A tryptophan, the only one in its chain, marks a site otherwise rich in leucine, isoleucine and valine. The target is a POTRA domain-containing protein from Acidobacteriota, and the binder is a helical minibinder of 64 residues. All structures and binding outcomes described here are computed, and none is measured.

Target sequence: MHSFRMARLLVLAIPFYAATQSDYVSIKHKFELIETERLKPGSRVTLSPQELNAYVREELPKTVPDGIREPKLELGSGSATGSALVDFVKLRKAQGKAPGWLMRQLLAGEHPVTVVARIQSSGGRATAEVQSVEISGMTIEGRMLDFLIQNYLLPYYPEAKIGQPFELSHRMDRLDIKPNQVAVYIK

Starting binder: DDDDDLSEEDLLEELRDDFVWMVEAAIPIGLLIIWQALGGGNAADQFDRFFESFKNNNRRRRRR

Each variant changes binder residues in the incumbent, the best design so far, and is compared with it.

Ile29Val/Leu32Gln/Ile34Leu alters the first helix, where Ile29 touches target Ile68 and Val86, Leu32 touches target Leu60, and Ile34 lies against target Leu73 and Ala80 to Gly82. The predicted effect on binding is a decrease, and the incumbent stays. Gln32 still meets Leu60, but Val29 loses Val86 and Leu34 loses Leu73, suggesting a looser fit to this hydrophobic surface.

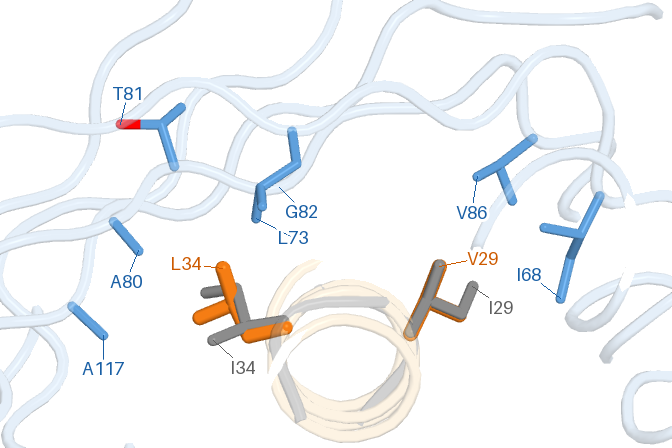
Ile34Leu and Ile29Val with target Ile68, Leu73 and Val86, showing old side chains in gray, new ones in orange and target residues in blue. Dashes in these pictures mark polar contacts in a single prediction; the description keeps to bonds found in a majority of the models.

In Ala43Leu/Phe50Tyr/Arg62Lys, the outgoing alanine contacts target Ser169 and Met172, the phenylalanine target Leu153, Tyr157 and Ala160, and the arginine target Pro155 and Tyr156. With these changes in place, predicted affinity roughly holds, and they are not adopted. Leu43 adds target Leu168 and Leu175, while Tyr50 trades Leu153 for target Glu159 and Lys62 only grazes Pro155. Gains and losses may cancel.

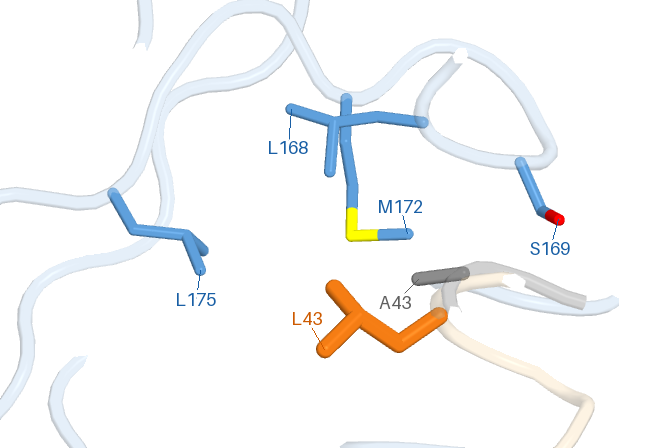
Ala43Leu with target Leu168, Ser169, Met172 and Leu175.

Leu32Pro/Asn42Asp/Gln46Ala replaces a leucine resting on target Leu60, an asparagine skimming target Ser169 and His170, and a glutamine against target Lys161 and Phe166. So edited, the binder is expected to bind far less strongly, and the variant is dropped. The model cannot place it reliably, so its contacts are unknown. Proline lacks a backbone hydrogen-bond donor and may disrupt the long first helix.

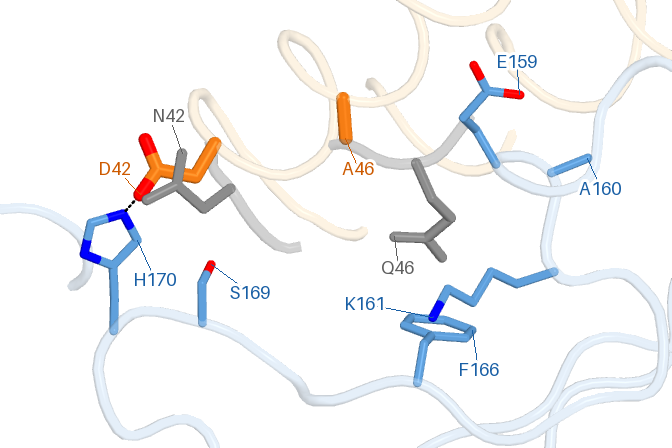
Asn42Asp and Gln46Ala with target Lys161, Phe166, Ser169 and His170.

Before Ser53Lys/Lys55Met/Asn58Glu, Ser53 touches target Tyr157 and hydrogen-bonds to target Glu159, Lys55 touches only target Pro65, and Asn58 brushes target Tyr156 and Tyr157. The variant shows a predicted gain in affinity and becomes the incumbent. Met55 keeps Pro65 and extends to target Leu91, Ala94 and Gln95. Lys53 retains its neighbours without the hydrogen bond, and Glu58 remains marginal. Methionine, flexible and uncharged, probably suits this largely nonpolar patch better than lysine.

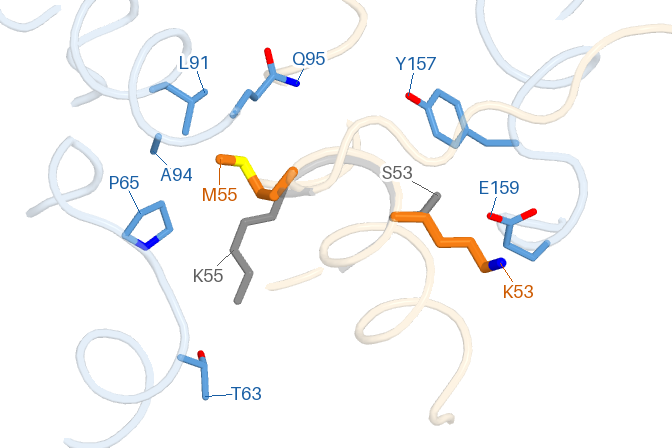
Lys55Met and Ser53Lys with target Pro65, Leu91, Ala94, Gln95, Tyr157 and Glu159.

Trp21Met/Ala26Val/Trp35Tyr exchanges both binder tryptophans and an alanine facing target Ile135. Trp21 lies among target Phe88, Leu91, Arg92, Gln95 and Met103, hydrogen-bonding to Gln95, while Trp35 meets target Ile119, Phe166, Leu168 and Leu175. The substitutions sharply reduce predicted affinity and are discarded. Met21 loses Phe88 and Gln95, and Tyr35 holds only Phe166 and target Ala128. Val26 adds Phe88 and target Val113, but this seems not to compensate for the missing indole rings.

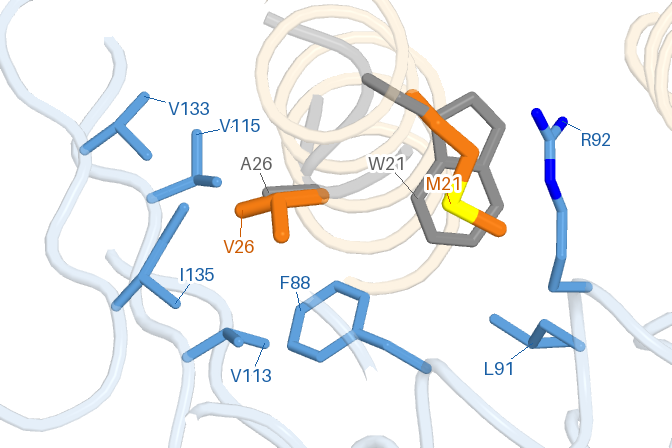
Trp21Met and Ala26Val with target Phe88, Leu91, Arg92, Val113 and Ile135.

Asp4Arg/Lys53Ser/Arg60Glu involves an aspartate with no lasting target contact, a lysine against target Tyr157 and Glu159, and an arginine that touches target Pro158 and shares a backbone hydrogen bond with target Tyr156. The computed effect on binding is an increase, making this the incumbent. Ser53 recovers its hydrogen bond to Glu159, and binder Glu24 forms one to Tyr157. These bonds may help, but neither Arg4 nor Glu60 settles on the target, so the contacts explain the gain only in part.

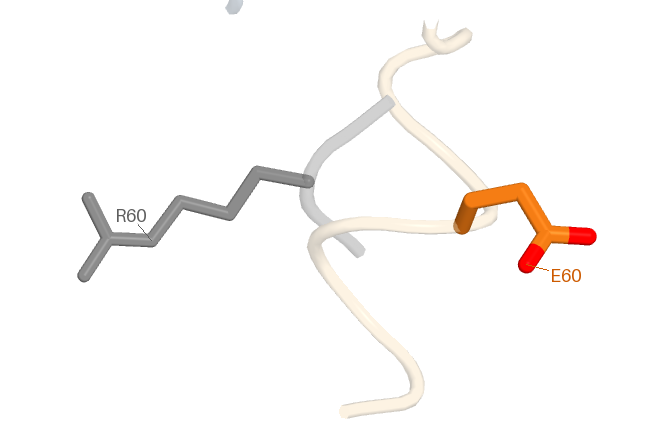
Arg60Glu, with the old binder laid onto the new pose and no target residue close enough to draw.

In Asp3Glu/Asn42Gly/Gln46Pro, Asp3 starts with no stable partner, Asn42 with target His170 and a backbone hydrogen bond to target Ser169, and Gln46 with target Phe166. When these changes enter the binder, modelled affinity stays about level, and the incumbent remains. Glu3 is still free, Gly42 loses the hydrogen bond, and Pro46 touches Phe166 and target Lys161. Proline may be tolerated here because it falls near the start of the second helix.

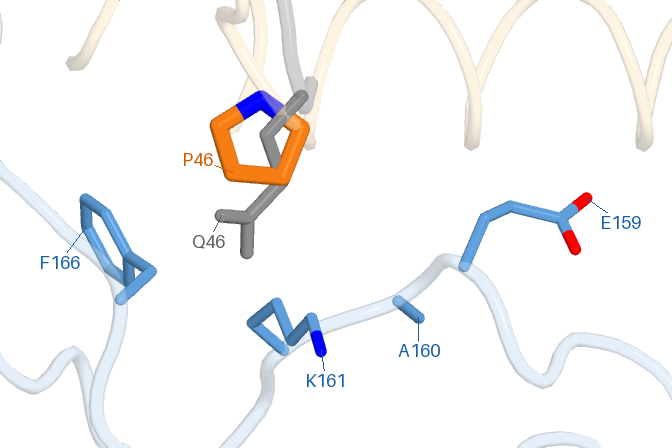
Gln46Pro with target Lys161 and Phe166.

Met22Glu/Ile29Val/Met55Phe acts on Met22, which contacts target Phe88, Leu107 and Ile135; Ile29, on target Ile68 and Val86; and Met55, on target Pro65, Leu91, Ala94 and Gln95. This binder is predicted to bind less strongly and is set aside. Glu22 loses Ile135, Val29 again falls short of Val86, and Phe55 gains Ile68 but loses Ala94 and Gln95. A carboxylate among nonpolar side chains is a plausible cost, though any of these changes could contribute.

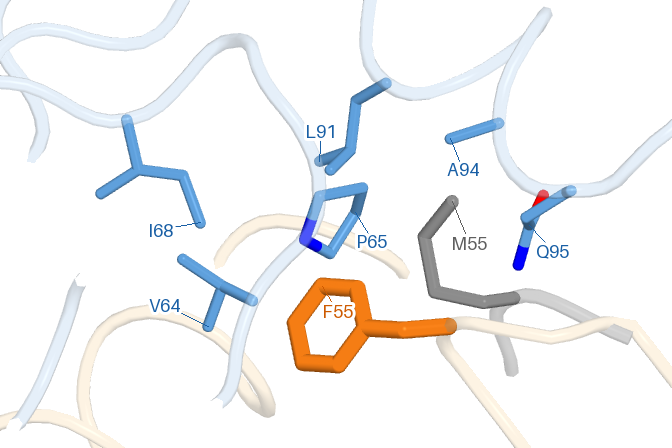
Met55Phe with target Pro65, Ile68, Leu91, Ala94 and Gln95.

Asn42Asp/Phe47Tyr/Arg62Asp changes residues that contact target Ser169 and His170, Phe166, and Tyr156, respectively. The variant returns a predicted loss in affinity and is not kept. Asp42 hydrogen-bonds to His170 instead of Ser169, Tyr47 stays on Phe166, and Asp62 forms a salt bridge with target Lys97. These contacts do not explain the loss, although the disappearance of the bond from binder Glu24 to target Tyr157 may matter.

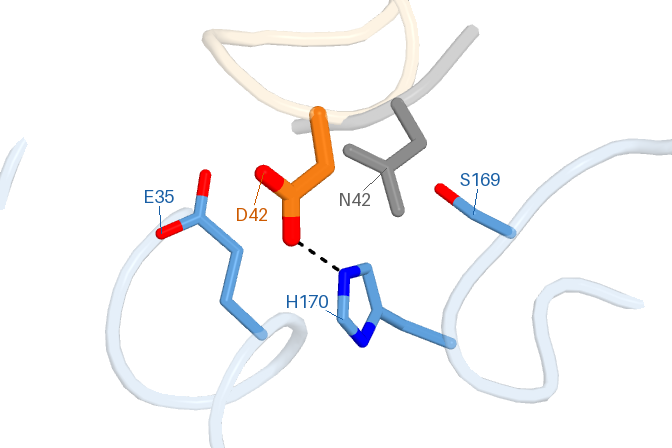
Asn42Asp with target Glu35, Ser169 and His170.

Ile29Trp/Leu38Tyr/Asn42Ser replaces the isoleucine on target Ile68 and Val86, the leucine on target Val182, and the asparagine at target Ser169 and His170. These substitutions greatly lower computed affinity, leaving the incumbent in place. Trp29 adds target Ser83, Ala84 and Val113, Tyr38 adds target Leu175, and Ser42 turns to hydrogen-bond with target Glu35. Despite their wider reach, the rings may crowd spaces better suited to aliphatic side chains.

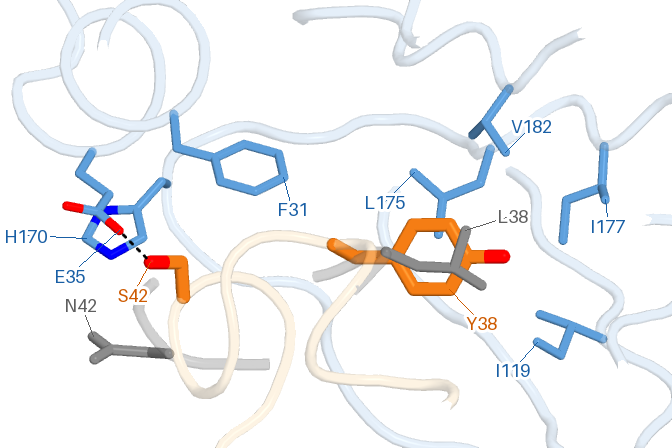
Leu38Tyr and Asn42Ser with target Glu35, His170, Leu175 and Val182.

Arg4Asp/Met55Lys/Glu58Asn restores three starting residues. Arg4 has no persistent contact, Met55 spans target Pro65, Leu91, Ala94 and Gln95, and Glu58 grazes target Tyr157. The predicted effect on binding is a large decrease, and the reversions are rejected. Lys55 retreats to Pro65 alone, Asp4 and Asn58 make little or no contact, and binder Glu24 leaves Tyr157. The result is consistent with an important role for Met55, without isolating it.

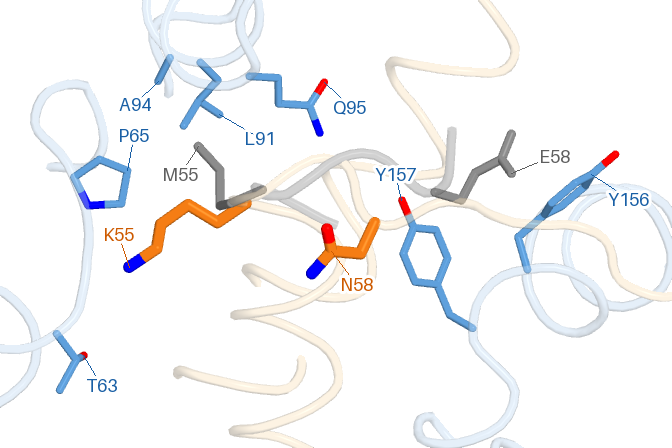
Met55Lys and Glu58Asn with target Pro65, Leu91, Ala94, Gln95, Tyr156 and Tyr157.

In Ala25Leu/Leu32Gly/Arg49Leu, Ala25 initially just reaches target Phe88 and Leu91, Leu32 rests on target Leu60, and Arg49 brushes target Glu159. Once the changes are made, predicted affinity falls, so the incumbent stands. Leu25 sits firmly against Phe88 and Leu91, and Leu49 remains peripheral, but Gly32 gives up Leu60. Glycine also tends to weaken helices, which may help outweigh the new packing.

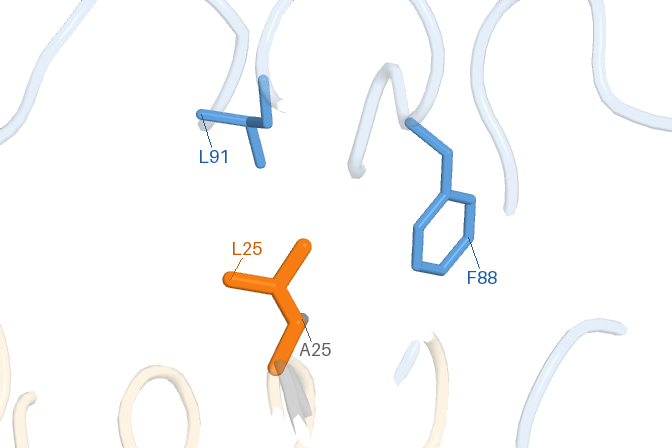
Ala25Leu with target Phe88 and Leu91.

Trp21Met/Phe51Asn/Arg62Val removes the indole from target Phe88, Leu91, Arg92, Gln95 and Met103, a phenyl ring from target Val64, Pro65 and Ile68, and an arginine from target Tyr156. The resulting binder is expected to bind much less strongly and is not retained. Met21 keeps only Leu91 and Arg92, Asn51 merely skims target Thr63, and Val62 has no regular partner. The loss of aromatic packing on both helices is the likely cause.

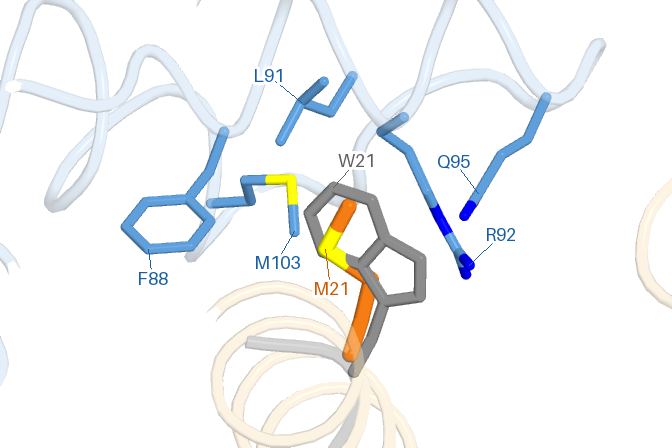
Trp21Met with target Phe88, Leu91, Arg92, Gln95 and Met103.

Asp3Leu/Leu15Trp/Phe19Met alters the unattached Asp3, Leu15 beside target Leu102, and Phe19 against target Met138, Ile140 and Leu148. The variant shows essentially no change in predicted affinity and does not displace the incumbent. Leu3 brushes target Trp101, Trp15 stays on Leu102, and Met19 keeps only Met138. This end of the interface may be forgiving of different hydrophobic shapes.

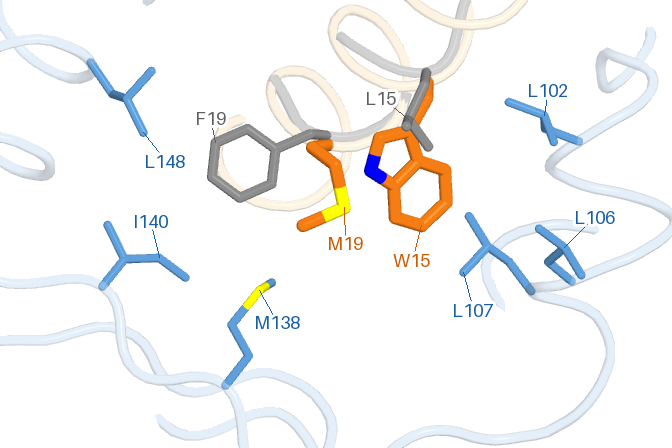
Phe19Met and Leu15Trp with target Leu102, Met138, Ile140 and Leu148.

Asp3Glu/Leu38Glu/Ala43Arg again changes the free Asp3, along with Leu38 on target Val182 and Ala43, which touches target Met172 and makes a backbone hydrogen bond to target Ser169. The substitutions reduce modelled affinity and are not carried forward. Glu3 finds no partner, Glu38 remains against Val182, and Arg43 loses both Met172 and the hydrogen bond. Charged groups probably fit these nonpolar surroundings poorly.

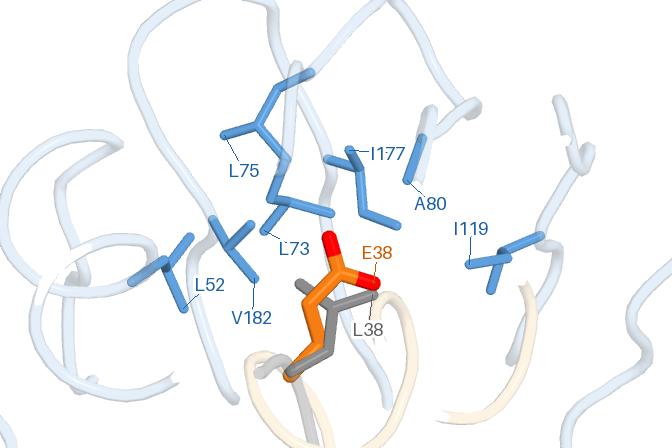
Leu38Glu with target Leu73, Ile177 and Val182.

The best design overall comes from the sixth variant. It differs from the start by Asp4Arg/Lys55Met/Asn58Glu/Arg60Glu, is predicted to bind more strongly, and has a confidently modelled interface.

Final binder: DDDRDLSEEDLLEELRDDFVWMVEAAIPIGLLIIWQALGGGNAADQFDRFFESFMNNERERRRR

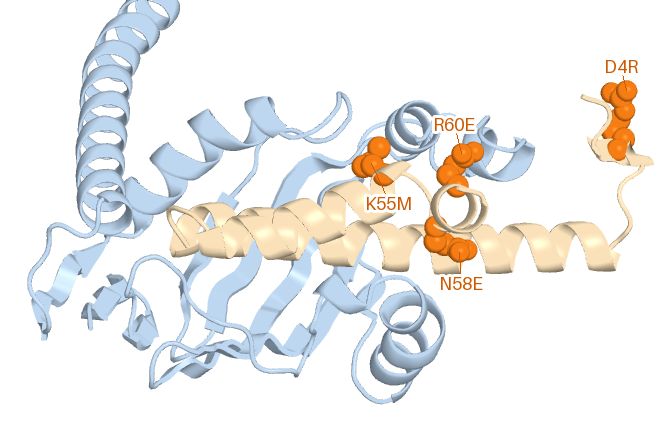
The final complex, with the target pale blue, the binder pale orange and side chains that differ from the start as orange spheres.

The predictions favor a broad hydrophobic interface carried by two binder helices, although grouped changes make each position's role an inference. Large aromatics appear to suit binder positions 21 (tryptophan, against target Phe88 and Gln95), 35 (tryptophan, against target Phe166 and Leu175) and 51 (phenylalanine, against target Val64 and Ile68). Methionine is favored at 55, spanning target Pro65 to Gln95, and at 22. Medium aliphatic side chains fit elsewhere on the first helix: isoleucine at 29 and 34, and leucine at 32 and 38. Hydrogen bonds from binder Glu24 and Ser53 to target Tyr157 and Glu159 accompany the best result, while positions 3, 15, 19 and 46 seem tolerant.

The predictions disfavor charge at binder positions 22, 38, 43 and 55, proline or glycine at 32, smaller replacements for the key aromatics, and large rings at 29 and 38 together. Added contacts alone do not ensure higher predicted affinity.